# Editing a minibinder against an arthropod dihydrofolate reductase

A methionine on one of the target's helices made the natural landmark of this site, with a helix, a loop and a second helix of the starting binder all closing around it. The target was an arthropod dihydrofolate reductase, and the binder was an 89-residue helical miniprotein. All structures here were computer models, and every effect on binding was predicted from them rather than measured.

Target sequence: MTKKIALVAACCRSNGIGKDGTLPWRLKSEMDFFTRITSTVLDSAPGLSGDEQIKKNAVIMGVRTYMSIPPRFRPLKHRVNVVLSRTINEAPAGVEYLFRSLDDAIKTLSDMSNIDQLYIIGGSEVYQESIAHPACDLIFLTKIDADFDCDRFFPSIDPNQYEDITDEKLLPKYQNLIDQYSIPLDVQTENGLSFRYHLYKHQHDVYEIQMDSNGS

Starting binder: MPSLAEQFAADPDDPEAIAEFRRLYEEYRERFASDDEDAGLDPEVQALQEQLDEVFELLKDESPEELEERLGFSGSAASMYRQMLEALE

Predicted starting complex, target first:
């Protein structure tokens, strides 16, 4: 059974996500949000507290993204660090798994009982491949209302395939999901920047039903 | 010989330390931001990153305006400063 993947990113007004291998902004609260989303295990019921169940989320990224993390913060704590590369033969220090393709990563990690959620955390090429993947279900995208000079970008989100479930009109339908991830809905302000957290949900069931009716 | 971070710790306004920091940063930026996705695995690039990270750790509490004035960074360098402070979290 193949697990779903979720993308986690922050972008500026022009969809920029980075410059020279680093983020163009510093927002501690946004980094705290990233850490919370990627670290929080969802399949860890309180009723299992008597039988300790050790699960972690996987964070999946390209080599450039992993190596852009300062050395003292690599690997990202409390998460299984996974790197995708078609070129290297050995996992970098701190990386638990190295895969040559996104498909191989999803397939292999889906069979691991100690892995809960699969998060894609960059860079731009990995986001591009992941957003088009059939397993992609959620996109956590922080939108910073400012312009920055960037050389890496987040892919366009197809409005026919994804709904912004943080939109006021959709909140009654998706409130349980918003609550599950504790998504702040108001405008955030830090270091003179304004930003909002957005959560996009893939409309698999609508497209799958349309495809099935054509085939039935 | 003292590391660049030790030089900054001894005198944050040392003109030679500032010049060397800028030189190392430009070399790192050119090599890391190349089209080679594996550039960060080069031991020389990693050594550059480590030296720069040590200096930025010392400077993490300074305001962006003070760093721009002292290090001579432009507006895009202020954006780079913000990027590096995020990485030090």
């Amino acid at each position: 059974m193949t697990k779903k993947i979720a993308l986690v990113a922050a972008c500026c007004r022009s969809n920029g996500i980075g410059k020279d291998g680093t983020l163009p902004w510093r927002l501690k609260s946004e980094m705290d949000f990233f850490t919370r989303i990627t670290s929080t295990v969802l399949d860890s019921a309180p009723g299992l507290s008597g039988d300790e169940q050790i699960k972690k989320n996987a964070v999946i990224m390209g080599v450039r993204t992993y190596m852009s993390i300062p050395p003292r913060f690599r690997p990202l704590k409390h998460r299984v660090n996974v790197v995708l590369s078609r070129t290297i033969n050995e996992a970098p220090a701190g990386v638990e798994y190295l895969f040559r393709s996104l498909d191989d990563a999803i397939k292999t990690l889906s069979d691991m009982s100690n892995i809960d959620q699969l998060y894609i955390i960059g860079g731009s090429e990995v986001y591009q491949e992941s957003i088009a993947h059939p397993a992609c279900d959620l996109i956590f995208l922080t939108k910073i209302d400012a312009d920055f000079d960037c050389d890496r970008f987040f892919p366009s989100i197809d409005p026919n395939q994804y709904e912004d479930i943080t939109d006021e009109k959709l909140l009654p339908k998706y409130q349980n999901l918003i609550d599950q991830y504790s998504i702040p809905l108001d405008v955030q302000t830090e270091n003179g920047l304004s930003f909002r957290y957005h959560l996009y949900k893939h409309q698999h069931d609508v497209y799958e039903i349309q495809m099935d009716s054509n085939g039935s | 010989m003292p590391s660049l971070a030790e030089q900054f710790a001894a005198d944050p306004d040392d003109p030679e330390a500032i010049a060397e920091f800028r030189r190392l940063y430009e070399e790192y930026r050119e090599r890391f931001a190349s089209d080679d996705e594996d550039a960060g695995l080069d031991p020389e690039v990693q050594a550059l990153q480590e030296q720069l990270d040590e200096v930025f750790e010392l400077l993490k509490d300074e305001s962006p305006e003070e760093l721009e004035e002292r290090l001579g960074f432009s507006g895009s360098a202020a954006s780079m400063y913000r990027q590096m402070l995020e990485a030090l979290e």

The landmark was the target's Met67. Each variant was made from the incumbent, the best design up to that point, and compared with it.

## p.Asp35Tyr/p.Leu88Lys

The binder's loop residue Asp35 grazed target Arg64, while Leu88 in helix 5 rested on target Phe73. In this variant, predicted recognition of the target was far poorer than in the starting design. No reliable pose emerged. Putting a charge against an aromatic ring may have been costly, but the bulky tyrosine could also have been responsible.

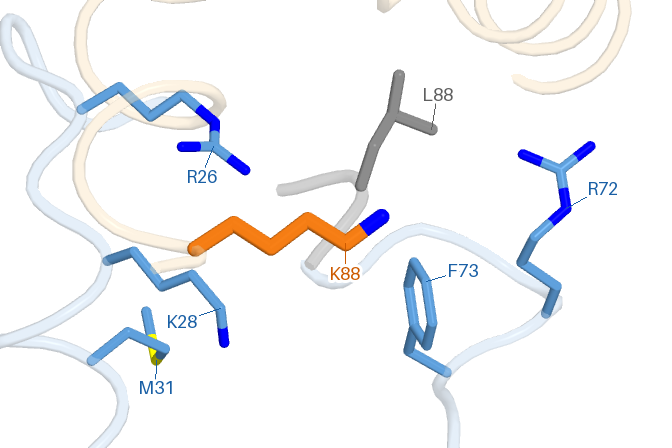
The p.Leu88Lys edit on the earlier pose, near target Arg72 and Phe73, with the old side chain gray, the new one orange and target residues blue. Throughout, dashed lines are the polar contacts of just the one model drawn; the text follows the consensus of the predictions, so the two can differ.

## p.Phe32Glu/p.Glu86Asp

Phe32, in binder helix 2, lay against target Gly21, Arg64, Met67 and Ser68; Glu86 brushed target Lys28. The takeaway was that predicted binding deteriorated. Glu32 kept the backbone hydrogen bond to Arg64 but lost the ring's packing, for which a new salt bridge from Asp86 to target Arg26 apparently could not compensate.

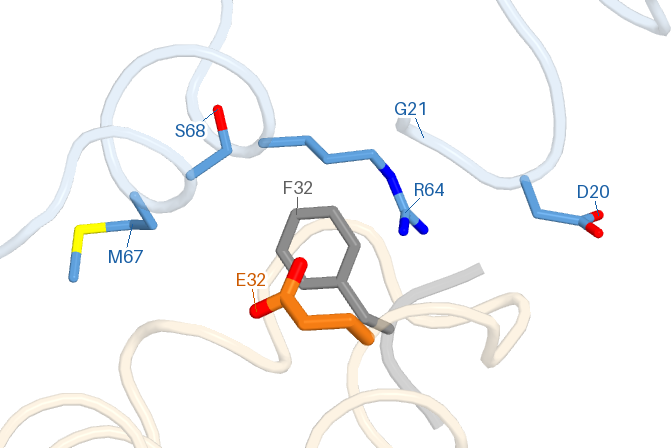
The p.Phe32Glu edit beside target Gly21, Arg64, Met67 and Ser68.

## p.Phe32Leu/p.Ala33Asp

Here Phe32 changed along with its neighbor Ala33, which sat against target Asp20. Binding-wise, the variant was predicted to be impaired. Leu32 retained only the backbone bond, and Asp33 found no lasting partner. Leucine may have been a poor substitute for a flat ring, or the new carboxylate may have been repelled by Asp20.

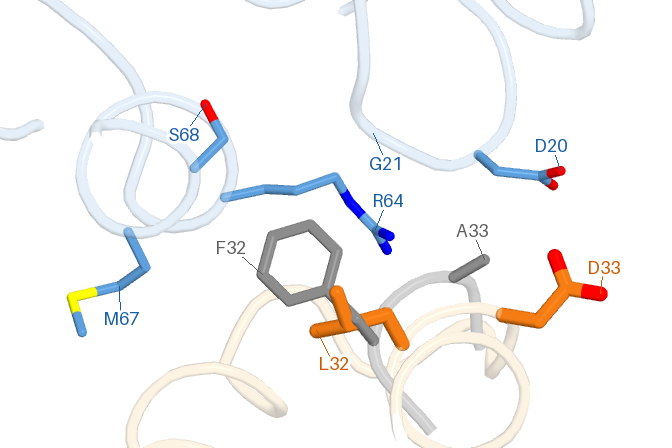
The p.Phe32Leu/p.Ala33Asp edits near target Asp20, Gly21, Arg64 and Met67.

## p.Glu89Arg

The binder's terminal Glu89 only skimmed target Phe73. With arginine there, computed recognition was about equal to the incumbent's, and the edit was not kept. The pose shifted and binder Pro64 met target Arg26, but Arg89 made no persistent contact, suggesting that its charge mattered little.

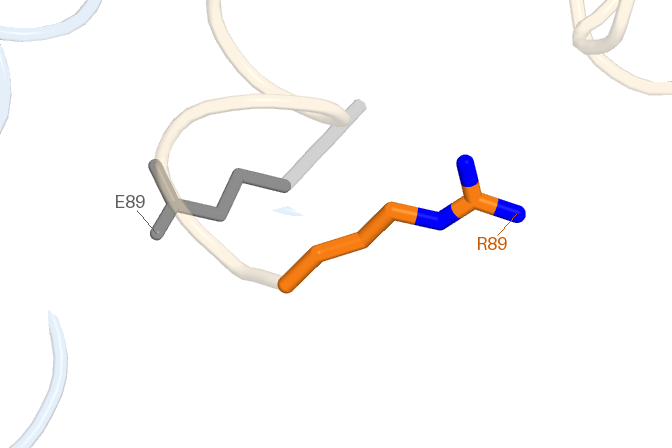
The p.Glu89Arg edit, with the old binder overlaid on the new pose and no target residue near enough to draw.

## p.Glu37Pro/p.Ala87Val

The binder's loop residue Glu37 lay near the like charge of target Glu125, and Ala87 in helix 5 had no stable partner. Modelled binding improved, and this variant became the incumbent. Pro37 lightly touched target Val63 and Arg64, Val87 settled on target Met31, and binder Pro64 reached target Arg26. Relief of charge repulsion and added hydrophobic contact could both have helped.

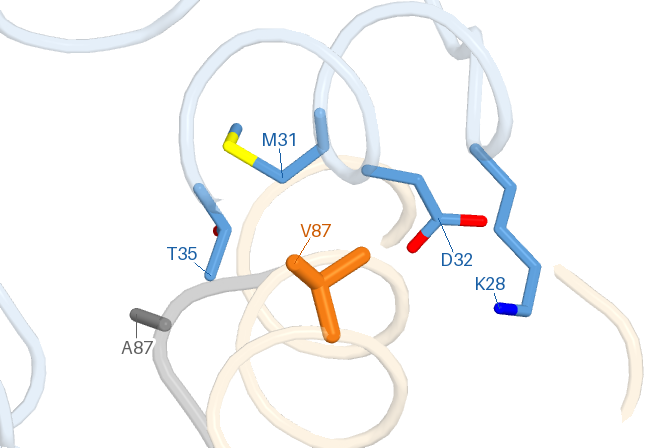
The p.Ala87Val edit near target Lys28, Met31, Asp32 and Thr35, with the old binder overlaid on the new pose.

## p.Leu41Ala

Leu41 reached from the binder's loop into a hydrophobic patch formed by target Val63, Met67, Ile88 and Pro92. Predicted binding was severely impaired by the alanine, and the complex had no dependable pose. A methyl group presumably could not fill the patch, and this lone edit marked Leu41 as a likely anchor.

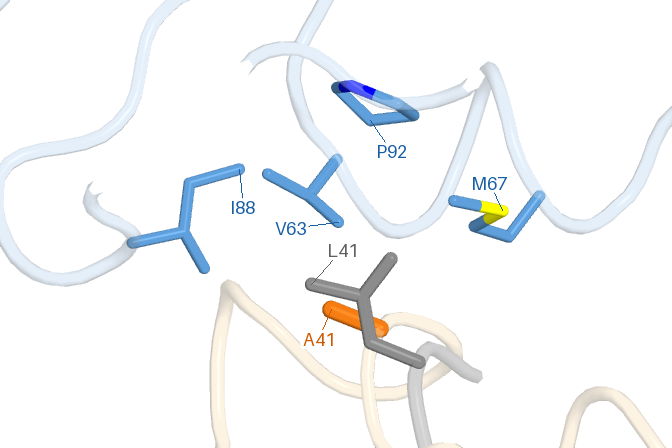
The p.Leu41Ala edit amid target Val63, Met67, Ile88 and Pro92.

## p.Ser76Gly/p.Met84Phe

Both positions lay in binder helix 5, where Ser76 had no regular contact and Met84 touched target Pro70. Predicted recognition improved over the incumbent, and both edits were carried forward.

Phe84 spread across target Met31, Ile69, Pro70 and Phe73, and the Gly76 backbone hydrogen-bonded to target Thr22. Binder Tyr81, Glu86 and Val87 gained packing on target Phe73, Lys28 and Thr35, respectively, although binder Asp53 lost a salt bridge to target Arg72. The ring plausibly filled a hydrophobic hollow, but its share could not be separated from the glycine's.

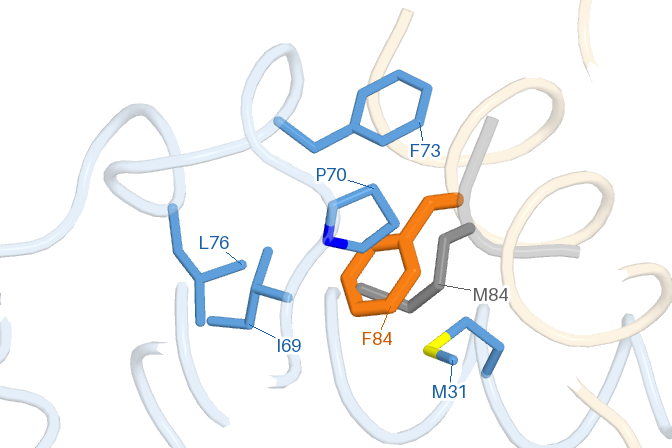
The p.Met84Phe edit among target Met31, Ile69, Pro70, Phe73 and Leu76.

## p.Leu41Ile/p.Leu88Ile

Two binder leucines became their isomer: Leu41 in the patch around target Met67, and Leu88 on target Phe73. The upshot was a steep deterioration in predicted binding. Ile41 still met target Val63, Met67 and Pro92 but missed target Ile88, while the binder's own Ile88 stayed on Phe73. New hydrogen bonds from the binder loop offered no rescue. Branching nearer the backbone may have spoiled the fit at either position.

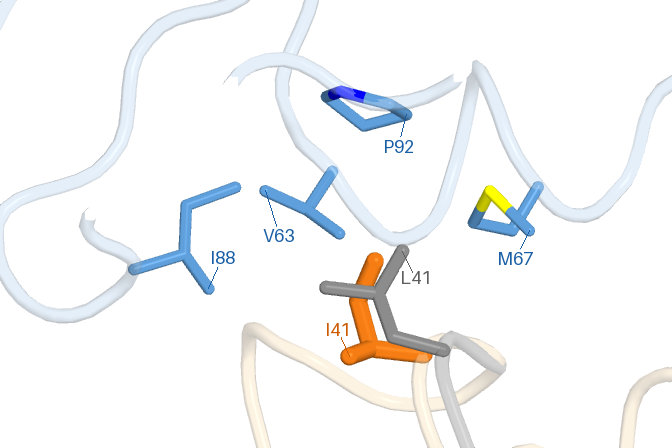
The p.Leu41Ile edit beside target Val63, Met67, Ile88 and Pro92.

## p.Asp38Ser/p.Pro64Ala

Asp38 in the binder loop hydrogen-bonded to target Thr87, and Pro64 in helix 4 leaned on target Arg26. For binding, the prediction was a heavy impairment. Ser38 lost the hydrogen bond and merely brushed target Val63 and Ile88, while Ala64 scarcely reached Arg26. Binder Phe84 also left target Met31. Serine was perhaps too short to replace the carboxylate, though the proline's loss may have contributed.

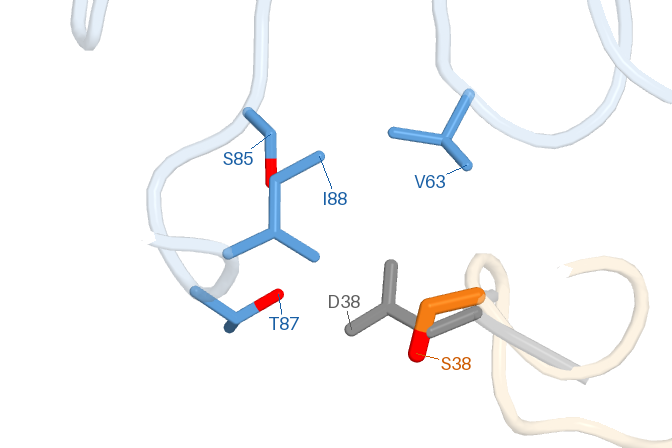
The p.Asp38Ser edit near target Val63, Ser85, Thr87 and Ile88.

## p.Val87Ala

This edit restored the original alanine where binder Val87 now contacted target Met31 and Thr35. Computed recognition was poorer than in the incumbent. Ala87 kept Met31 but not Thr35, and binder Tyr81 and Phe84 lost their hold on target Phe73 and Met31, respectively. Valine thus earned its place in this background, probably by helping to seat helix 5.

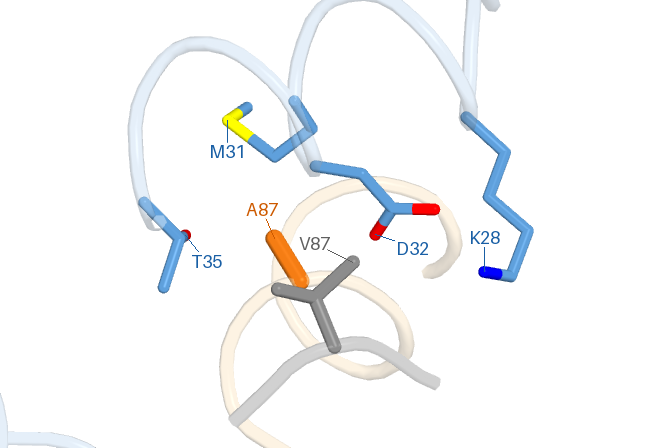
The p.Val87Ala edit near target Lys28, Met31, Asp32 and Thr35.

## p.Asp38Gly/p.Glu65Asp

Binder Asp38 bonded to target Thr87, and Glu65 in helix 4 formed a salt bridge with target Arg26. The verdict was that modelled binding fell sharply. Gly38 only grazed target Val63, and the shorter Asp65 lost its partner. With both polar links gone, either edit could have driven the decline.

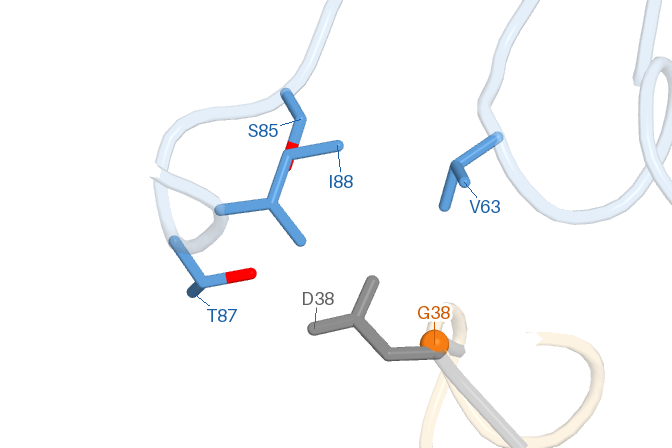
The p.Asp38Gly edit near target Val63, Ser85, Thr87 and Ile88.

## p.Gln46Tyr/p.Gln49Glu

In binder helix 3, Gln46 lay on target Met67, while Gln49 hydrogen-bonded to the Met67 backbone and rested on target Pro71. The variant was predicted to be greatly impaired in binding, and it gave no trustworthy pose. Glutamate lacks the amide that can donate a hydrogen bond to a backbone carbonyl, and tyrosine may have crowded Met67; the pair left the cause unresolved.

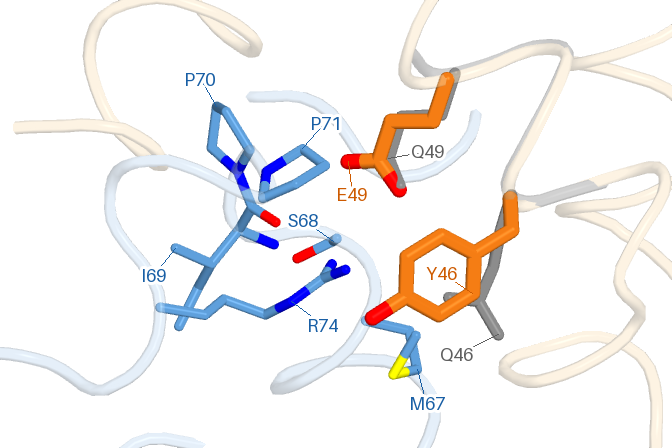
The p.Gln46Tyr/p.Gln49Glu edits on the earlier pose, near target Met67, Pro71 and Arg74.

## p.Asp35Glu/p.Leu41Trp

Both binder loop residues grew: Asp35, at the fringe of target Arg64, and Leu41, in its hydrophobic patch. Predicted recognition was much poorer than the incumbent's. Glu35 gained a salt bridge to target Arg152. Trp41 contacted target Met67, Ile88, Glu90 and Pro92 but abandoned Val63. Taken with the alanine and isoleucine variants, this suggested that the patch required leucine's shape as well as its hydrophobicity.

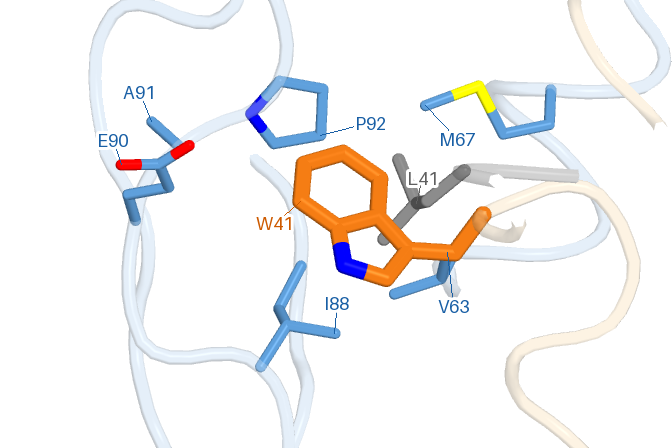
The p.Leu41Trp edit among target Val63, Met67, Ile88, Glu90 and Pro92.

## p.Phe32Lys/p.Glu65Ala

These edits removed the binder's Phe32 ring from beside target Arg64 and Met67, and its Glu65 carboxylate from target Arg26. In short, predicted binding deteriorated. Lys32 kept just the backbone bond, and Ala65 made no lasting contact. Acidic, aliphatic and basic replacements had now all lost Phe32's packing, which argued for the ring, although each had come with a second edit.

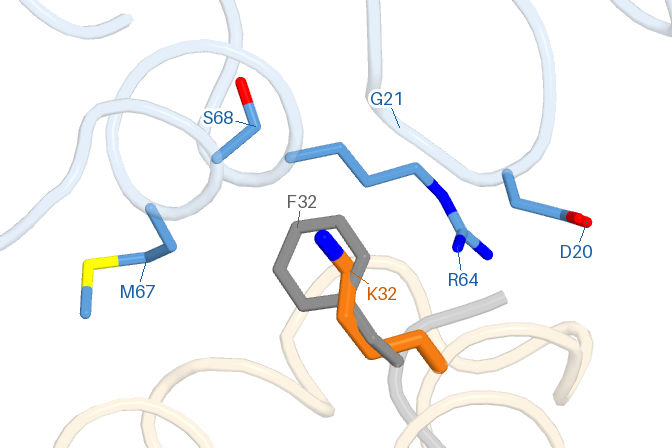
The p.Phe32Lys edit beside target Gly21, Arg64, Met67 and Ser68.

## p.Glu57Val/p.Phe84Gln

Glu57 in binder helix 3 paired with target Arg72, and Phe84 occupied the hollow between target Met31 and Phe73. As to binding, the model showed an impairment. Val57 still touched Arg72 but could form no salt bridge, Gln84 only skimmed Phe73, and binder Val87 lost target Thr35. A polar amide probably suited the hollow poorly, though the missing charge may also have counted.

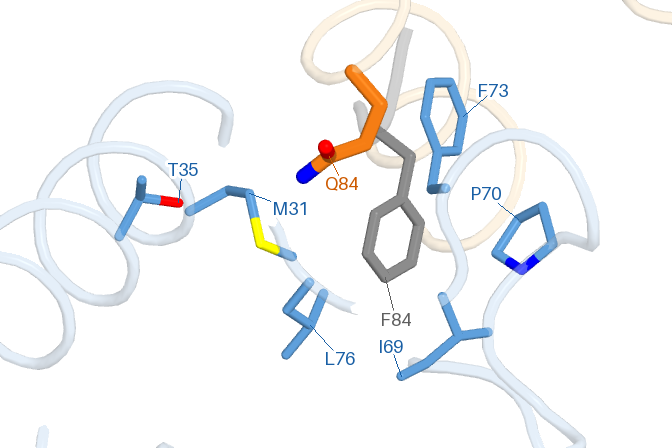
The p.Phe84Gln edit near target Met31, Ile69, Pro70 and Phe73.

## p.Gly75Leu/p.Glu86Pro

The binder's Gly75, in the loop before helix 5, had no steady partner, while Glu86 lay against target Lys28. Recognition was computed to be poorer than in the incumbent. Leu75 brushed target Arg26, Pro86 lost contact, and binder Tyr81, Gln83 and Phe84 each gave up an interaction. Proline may have distorted the helix, or the loop may have needed glycine's flexibility.

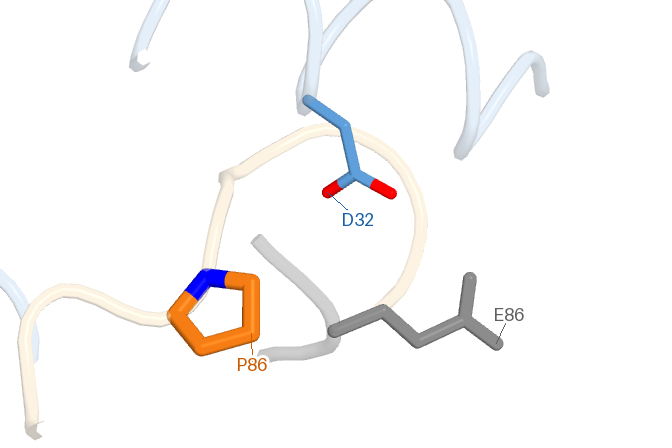
The p.Glu86Pro edit near target Asp32, with the old binder overlaid on the new pose.

## p.Asp38Met

Binder Asp38, the partner of target Thr87, was changed on its own. The message was that predicted binding deteriorated drastically, with no convincing pose. Methionine is a poor hydrogen-bond acceptor, and the serine and glycine variants had also lost this bond, so the carboxylate was probably what the position needed.

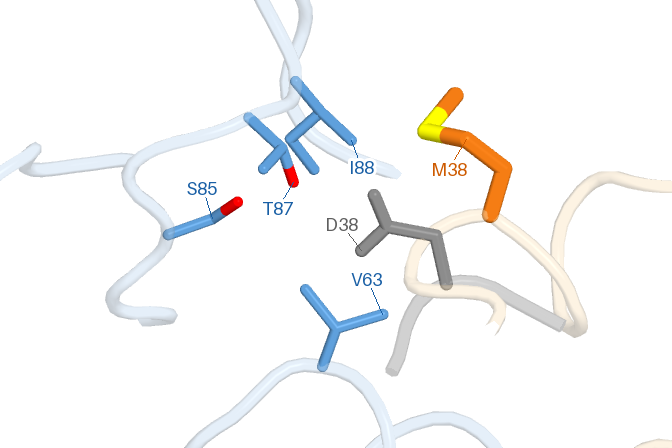
The p.Asp38Met edit on the earlier pose, near target Val63, Ser85, Thr87 and Ile88.

## p.Asp53Phe

Asp53 in binder helix 3 sat against target Pro71. With phenylalanine there, binding was predicted to be improved, and the variant replaced the incumbent. Phe53 covered both target Pro70 and Pro71; binder Gln83 gained target Met31, while Val87 let go of target Thr35. Aromatic rings stack well on prolines, which likely suited this surface better than a carboxylate did.

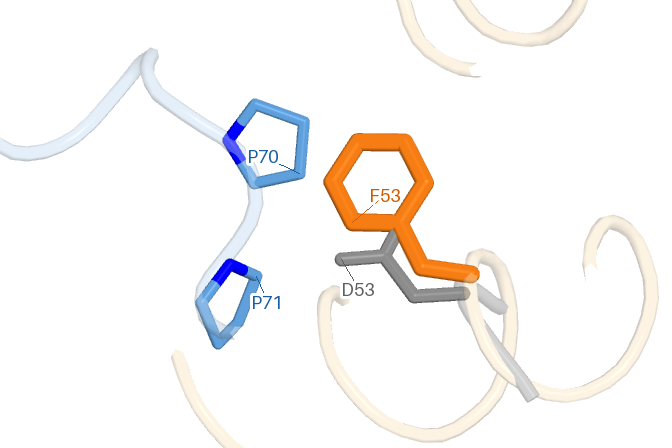
The p.Asp53Phe edit against target Pro70 and Pro71.

## The resulting design

The best design carried p.Glu37Pro/p.Asp53Phe/p.Ser76Gly/p.Met84Phe/p.Ala87Val. It had a confidently modelled interface and was predicted to bind far better than the starting design.

Final binder: MPSLAEQFAADPDDPEAIAEFRRLYEEYRERFASDDPDAGLDPEVQALQEQLFEVFELLKDESPEELEERLGFSGGAASMYRQFLEVLE

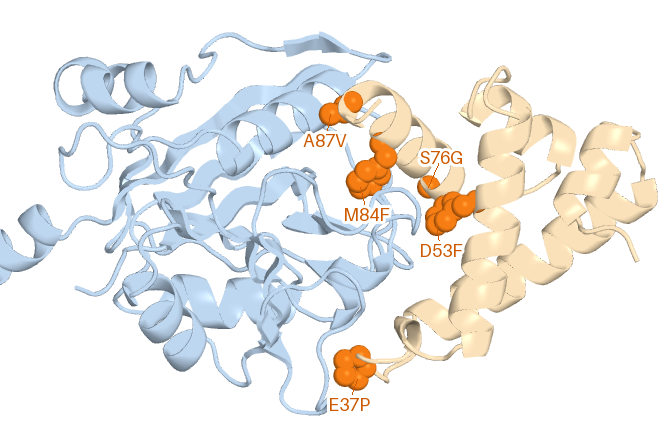
The whole final complex, with the target pale blue, the binder pale orange and the side chains that differ from the start as orange spheres.

## What the target asked of a binder

The predictions favored keeping the grip around the target's Met67 helix. Binder position 41 needed leucine for the patch of target Val63, Met67, Ile88 and Pro92, and position 38 needed aspartate for target Thr87. Single edits supported both. Paired edits argued, less firmly, for keeping binder Phe32 against target Arg64 and Met67, and binder Gln46 and Gln49 beside that methionine.

The room for predicted gains lay on the neighboring nonpolar surface. It favored phenylalanine at binder position 53 over target Pro70 and Pro71, valine at 87 on target Met31, and probably phenylalanine at 84 between target Met31 and Phe73. Binder Pro37 and Gly76 accompanied gains but were never tested alone, and Leu88 seemed best left on target Phe73.

The models argued against resizing or reshaping binder Leu41, removing the Asp38 carboxylate, putting polar or charged groups in place of hydrophobic contacts, and probably placing proline within helix 5. New salt bridges at the rim did not rescue the predicted binding of variants that had lost central packing.